A tyrosine set among aliphatic and acidic side chains on a group of β-strands marks the site considered here. It belongs to a type II toxin-antitoxin system RelE/ParE family toxin from a Candidatus Woesearchaeota archaeon, and the binder facing it is a 118-residue nanobody. However plausible, the structures and binding effects described are computed predictions, not measurements.

The target sequence is: MFSLELSSHAIRFLNKADKALAKRIMERIKRLTENPYPSEMVRIENRKEKVYRIRVGDYRVLYTVDLPIIYILDIDKRESIYHK

The starting nanobody is: QVQLVESGGGLVRPGGSLRLSCAASGSTSGILSMGWYRQAPGKQRELVARISRGGITSYADSVKGRFTISRDNAKNAVYLQMNSLKPEDTAVYYCNAKSYDGIFYRYWGQGTQVTVSS

Backbone model:
């Protein structure tokens, strides 16, 4: 089984989100510990380091895989990620 | 903008012990993992030990059972306890940090010499 580690940005996002949203995102992120490369993931192109994205509703979760650890890098709405 | 400062290297006899320390300063909130690499003369740099922010460790096969990496979150520091040292452990040991803030960064210390000799 793989481990999840969340960035401080991801933790702050989840702490500010309402409880239902935070639960949905966290449940989806936890599935990555069973399969870090789900069929719906997208690899972000033009990066030396491998960064992947999954979607949870209107939100996107960026992560990287360094087994046995999956690092959750960012959680943002579509517009916020684009602006960063 | 992370600075890494190593200490604790030196000369030790075979079978001896040393403890390396690495303190991180600057913009440390994005650090995902820290660890130690080493490079002996004429050899490529190799990973020795790594520890994640959550405390998950990994080790090179050549040091398993002899070296222990640990961390002090409050001090942004990592330590490498090296026991049962052998001449083949002789190298410059470099602290490394991997961080993320929109892109990935790798930071290196200046290195500390470890010499294991009679």
């Amino acid at each position: 089984m793989f481990s999840l580690e969340l960035s401080s940005h991801a933790i702050r996002f989840l702490n500010k989100a309402d409880k239902a949203l935070a639960k949905r995102i966290m449940e989806r992120i936890k599935r990555l510990t069973e399969n870090p490369y789900p069929s719906e993931m997208v690899r972000i192109e033009n990066r030396k380091e491998k960064v992947y994205r999954i979607r949870v509703g209107d939100y996107r979760v960026l992560y990287t895989v360094d087994l046995p650890i999956i690092y959750i890098l960012d959680i943002d709405k579509r517009e916020s990620i684009y602006h960063k | 903008q992370v600075q890494l400062v190593e200490s604790g290297g030196g000369l030790v006899r075979p079978g001896g012990s040393l403890r390396l320390s690495c303190a991180a300063s600057g913009s440390t909130s994005g650090i995902l993992s820290m660890g130690w690499y080493r490079q002996a003369p004429g050899k490529q740099r190799e990973l020795v030990a790594r520890i994640s922010r959550g405390g998950i460790t990994s080790y090179a096969d050549s040091v398993k059972g002899r070296f222990t990496i640990s961390r002090d979150n409050a001090k942004n520091a990592v330590y490498l306890q090296m026991n049962s040292l052998k001449p083949e452990d002789t190298a410059v040991y470099y602290c490394n940090a991997k961080s993320y803030d929109g892109i990935f960064y790798r930071y290196w210390g200046q290195g500390t010499q470890v010499t294991v000799s009679s």

Numbering runs sequentially along each chain rather than by an antibody scheme, and residues belong to the binder unless assigned to the target. At the outset, L32 in CDR1 rests on that tyrosine, target Y71. In CDR2, R50 forms a salt bridge with target D66, S52 and the G54 backbone hydrogen-bond to target E5, and I56 lies against target I69. In CDR3, Y100 meets target L73, the G102 backbone hydrogen-bonds to target R47, and F104 covers target E49, V51, T64 and L73. This design serves as the current lead until a candidate surpasses it.

With I103Y, the binder is predicted to hold the target about as tightly as before. The CDR3 isoleucine has no stable partner, whereas the tyrosine lies against target R47, and L32 additionally reaches target L73. Aromatic rings often pair well with arginine, but the added contact brings no evident advantage here, and the mutation is not retained.

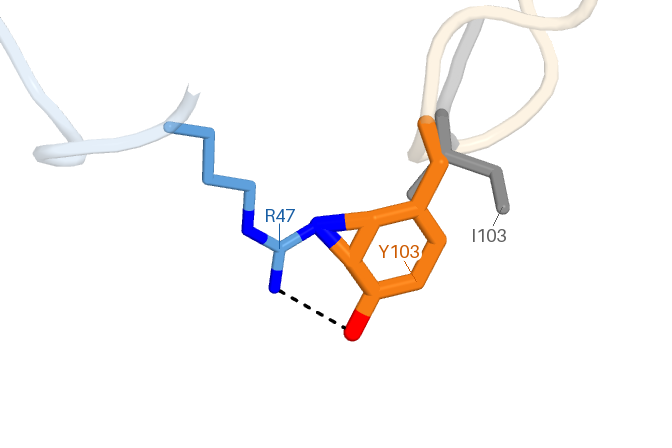
I103Y is shown beside target R47, with the old side chain in gray, the new one in orange and the target residue in blue. These views use one predicted model apiece and draw its polar contacts as dashes; some don't hold up in repeat predictions, and the text doesn't count them.

The L32I variant's affinity is estimated to be lower than that of the current lead. Both isomers contact target Y71, and the candidate even gains a salt bridge between R106 and target E49. The contacts therefore do not explain the decline, and leucine stays.

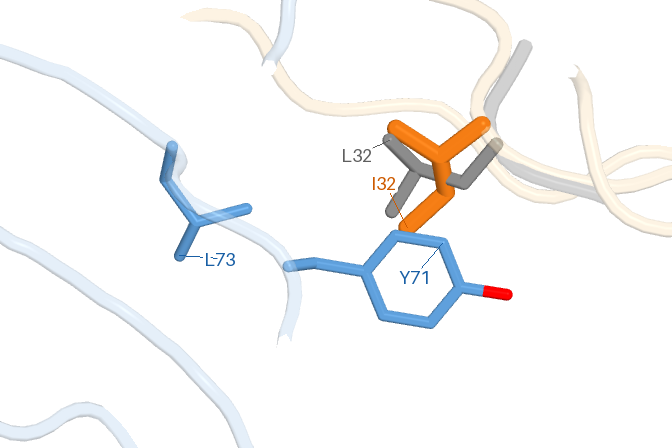
L32I is shown with target Y71 and L73.

Against the target, the L32S+G55I form is predicted to perform far worse than the current lead. Beforehand, L32 sits on target Y71 and G55 in CDR2 only grazes target E5; afterwards, the nanobody cannot be placed reliably. Serine may remove useful nonpolar surface, or isoleucine may strain a loop suited to glycine, but the two effects cannot be separated. Neither mutation is kept.

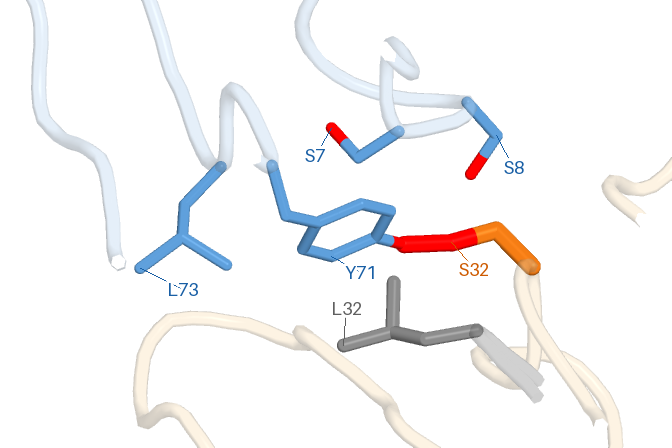
L32S is shown with target S7, S8, Y71 and L73.

With the current lead as the baseline, R50H+R53Y lowers the computed affinity. The salt bridge from R50 to target D66 gives way to a histidine that merely brushes target D66, I69 and Y71, while position 53 stays at the fringe of target E5. The nanobody shifts, making new contacts elsewhere but drawing F104 off target V51. The shorter, largely neutral histidine is a plausible cause, although it is not tested alone, and the pair is set aside.

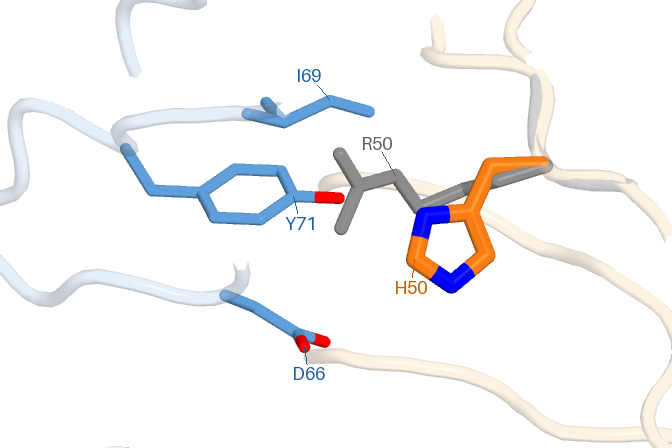
R50H is shown with target D66, I69 and Y71, the old binder laid onto the new pose.

For I56L, the computed verdict is a loss. Leucine preserves this CDR2 position's contact with target I69 and adds one with target S3, so no missing interaction accounts for the result. The β-branched shape of isoleucine may suit the position better, and I56 remains.

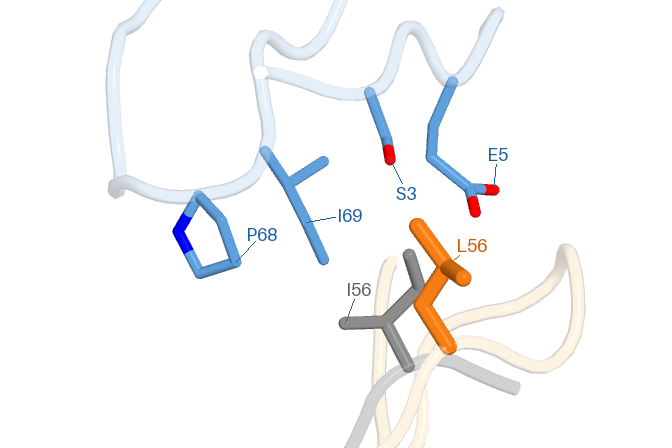
I56L is shown with target S3, E5, P68 and I69.

The binding prediction for R106N is a gain. The CDR3 arginine makes no lasting contact, whereas asparagine settles against target E49 and hydrogen-bonds to it. In CDR1, L32 also reaches target S7, and S33 both touches and hydrogen-bonds to target Y71. A short amide may meet the glutamate more readily than a long, flexible cation does. This candidate becomes the current lead.

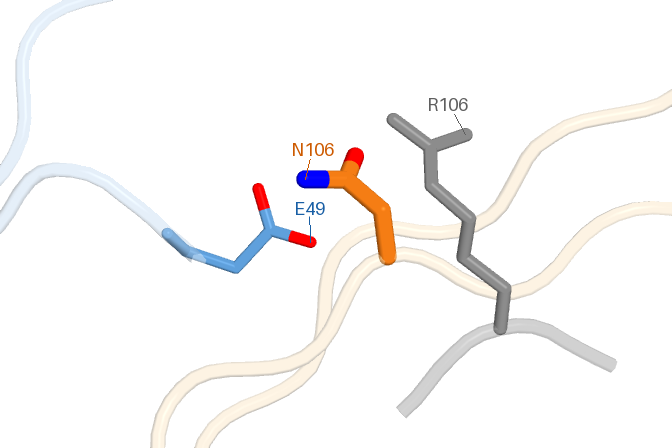
R106N is shown with target E49.

With T28I+I103Y added, the modelled binder appears to grip the target more tightly. Position 28 in CDR1 has no steady partner before or after, while Y103 again lies on target R47. R50 exchanges its salt bridge with target D66 for packing against target I69 and a hydrogen bond to target Y71, and framework Y37 closes on target D66. Since I103Y alone is neutral in the starting design, the benefit could arise from T28I, from the N106 background or from their combination. Both mutations join R106N in the current lead.

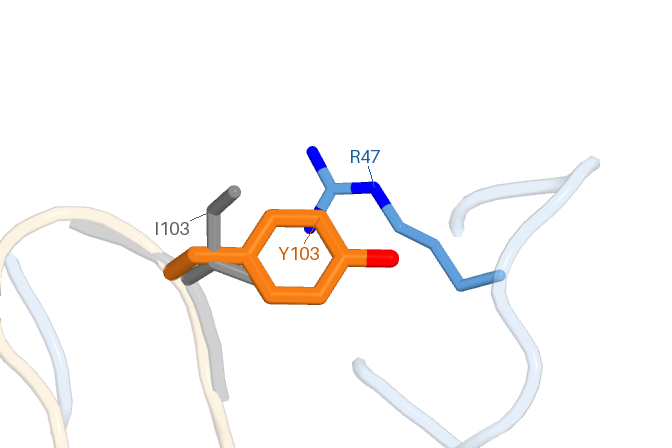
I103Y is shown with target R47.

The F104V variant's affinity is estimated to be far below that of the current lead. Phenylalanine spans target E49, V51, T64 and L73, but valine reaches only the first and last of these. Y37 also lets go of target D66, and a new salt bridge from K98 to target E49 does not compensate. Valine seems too small to cover this partly nonpolar patch, and F104 is retained.

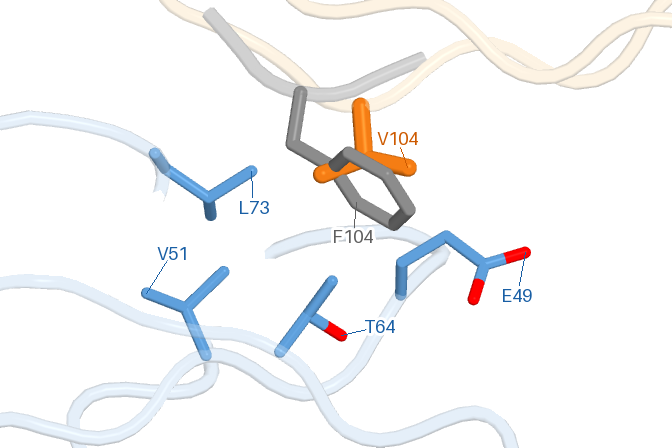
F104V is shown with target E49, V51, T64 and L73.

Against the target, the F104V+N106Y form is expected to perform much worse than the current lead. In a shifted pose, V104 touches only target E49, and Y106 leans on the same glutamate without the hydrogen bond that asparagine supplies. Because F104V is already very costly alone, the share due to N106Y is unclear. The candidate is dropped.

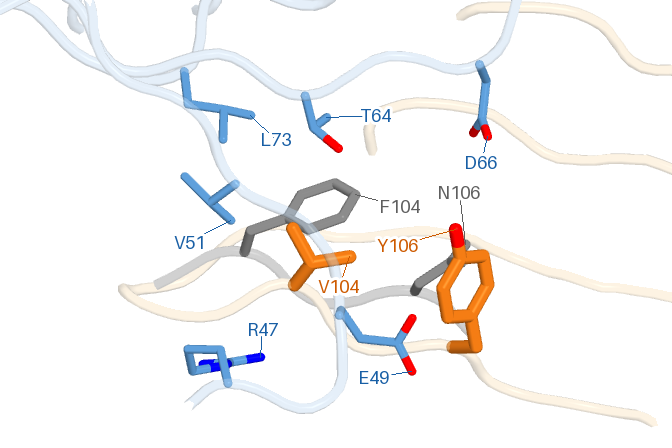
F104V+N106Y is shown with target R47, E49, V51, T64, D66 and L73.

Relative to the current lead, Y100N+D101N sharply lowers predicted affinity. Y100 in CDR3 stretches across target S7, H9, L73 and D74 and hydrogen-bonds to that aspartate. Asparagine keeps only target L73, touching it and hydrogen-bonding to its backbone, while position 101 loses a glancing contact with target H9. Removal of the broad aromatic ring is the likelier cause, though the paired change leaves this unproven. Neither mutation is carried forward.

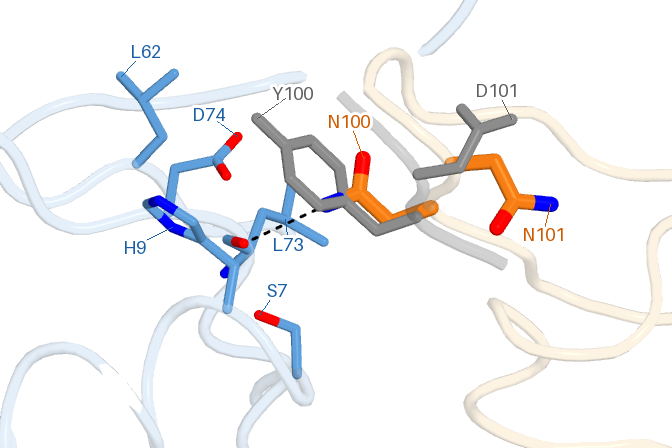
Y100N+D101N is shown with target S7, H9, L62, L73 and D74.

For K98N+D101T, the modelled verdict is a large loss. K98 in CDR3 lies along target Y71 and D66 and forms a salt bridge with the latter, whereas the shorter, uncharged asparagine scarcely reaches either. Position 101 skims target H9 in both forms, and N106 loses its hydrogen bond to target E49. Lysine's reach and charge probably matter, but D101 is replaced in both this candidate and the preceding one, so a role for it cannot be excluded. The current lead stands.

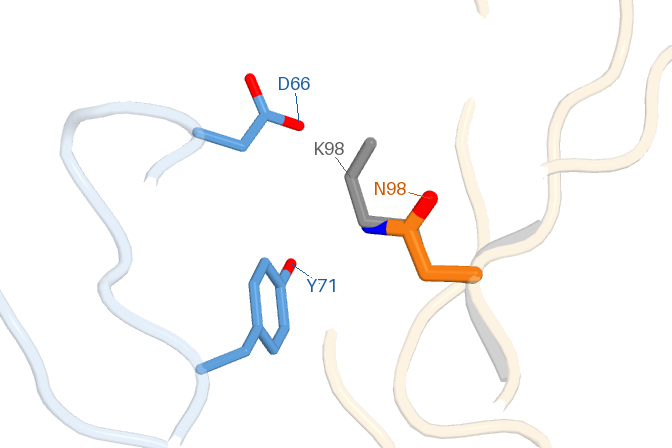
K98N is shown with target D66 and Y71.

The binding prediction for L32I, now made alongside T28I+I103Y+R106N, is a gain. Isoleucine keeps leucine's contacts with target S7 and Y71 and adds target E5. The neighbouring S33 transfers its hydrogen bond from target Y71 to target E5, while R50 comes to rest against the tyrosine. The same mutation is unfavorable in the starting design, which suggests that the preferred branching depends on the surrounding interface. I32 enters the current lead.

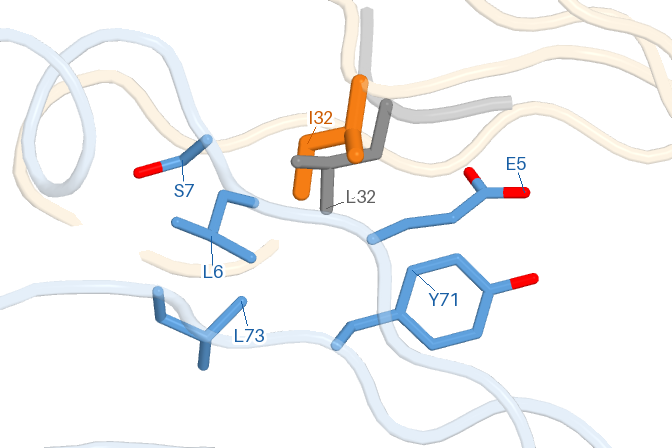
L32I is shown with target E5, L6, S7, Y71 and L73.

With N106K, the binder is predicted to hold the target much less tightly. Lysine replaces asparagine's close contact and hydrogen bond to target E49 with a salt bridge, but the nanobody moves. Although CDR2 gains contacts, I32 leaves target S7, and the hydrogen bonds from S33 to target E5 and from Y37 to target D66 break. As with the original arginine, a complementary charge seems worth less than a compact fit, and N106 stays.

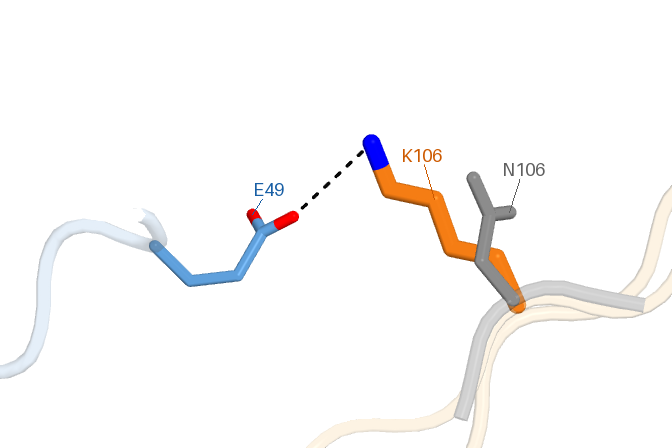
N106K is shown with target E49, the old binder laid onto the new pose.

The affinity of F104V, rebuilt on the lead containing I32, is estimated to be far lower than that of its parent. Valine now reaches target E49, T64 and L73 but still misses target V51, and Y100 loses both its contact with target H9 and its hydrogen bond to target D74. The phenyl ring may help seat the rest of CDR3 as well as fill its own patch, and it is kept.

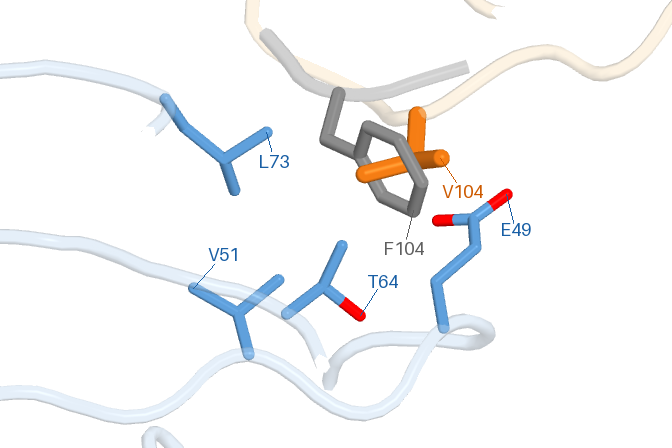
F104V is shown among target E49, V51, T64 and L73.

Against the target, the Y103G form performs far worse in the prediction than the current lead. Glycine gives up the tyrosine's contact with target R47 and finds no substitute, and the pose shifts, parting I32 from target S7. Since isoleucine also lacks a steady contact yet matches tyrosine in the starting design, added loop flexibility may matter as much as the missing ring. Y103 is retained.

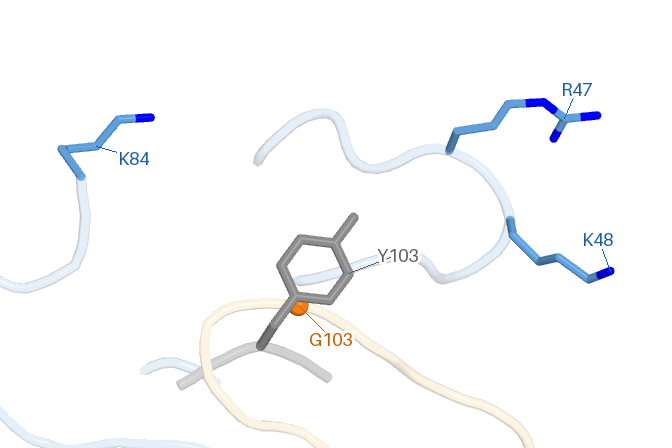
Y103G is shown with target R47, K48 and K84.

Taking the current lead as the baseline, S33R greatly reduces computed affinity. The CDR1 serine's hydrogen bond to target E5 is replaced by a salt bridge to target D66, with which R50 also pairs. The nanobody repositions, Y37 loses its hydrogen bond to that aspartate, and framework L47 leaves target P68. Arginine probably crowds a region already served by Y37 and K98, and the mutation is not adopted.

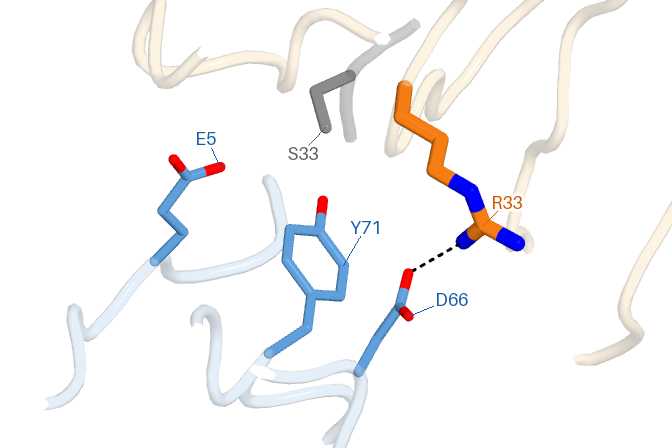
S33R is shown with target E5, D66 and Y71.

The best design overall is thus T28I+L32I+I103Y+R106N, which has a confidently modelled interface and is predicted to bind far better than the starting nanobody.

Its sequence is: QVQLVESGGGLVRPGGSLRLSCAASGSISGIISMGWYRQAPGKQRELVARISRGGITSYADSVKGRFTISRDNAKNAVYLQMNSLKPEDTAVYYCNAKSYDGYFYNYWGQGTQVTVSS

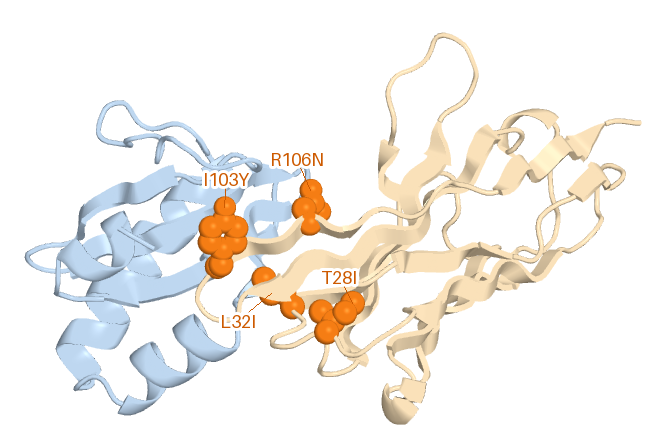
The whole final complex is shown with the target in pale blue, the binder in pale orange and the side chains that differ from the start as orange spheres.

For this target, the predictions favor an interface carried largely by an aromatic CDR3. The clearest requirement is a large nonpolar side chain at 104, where phenylalanine covers target E49, V51, T64 and L73. Position 106 favors a short hydrogen-bonding amide against target E49, and position 103 a substantial side chain, with tyrosine reaching target R47. Paired mutations suggest, less firmly, keeping Y100 across target H9, L73 and D74, and K98 against target D66 and Y71.

Around target Y71, the predictions favor an aliphatic residue at 32, with the better isomer depending on context, and a small polar residue at 33 directed toward target E5. Isoleucine is preferred to leucine at 56, arginine is probably worth keeping at 50, and framework Y37 and L47 complete the interface at target D66 and P68. The changes to avoid are shrinking the CDR3 aromatics and placing long cations at 33 or 106, where a new salt bridge can come at the expense of the surrounding fit.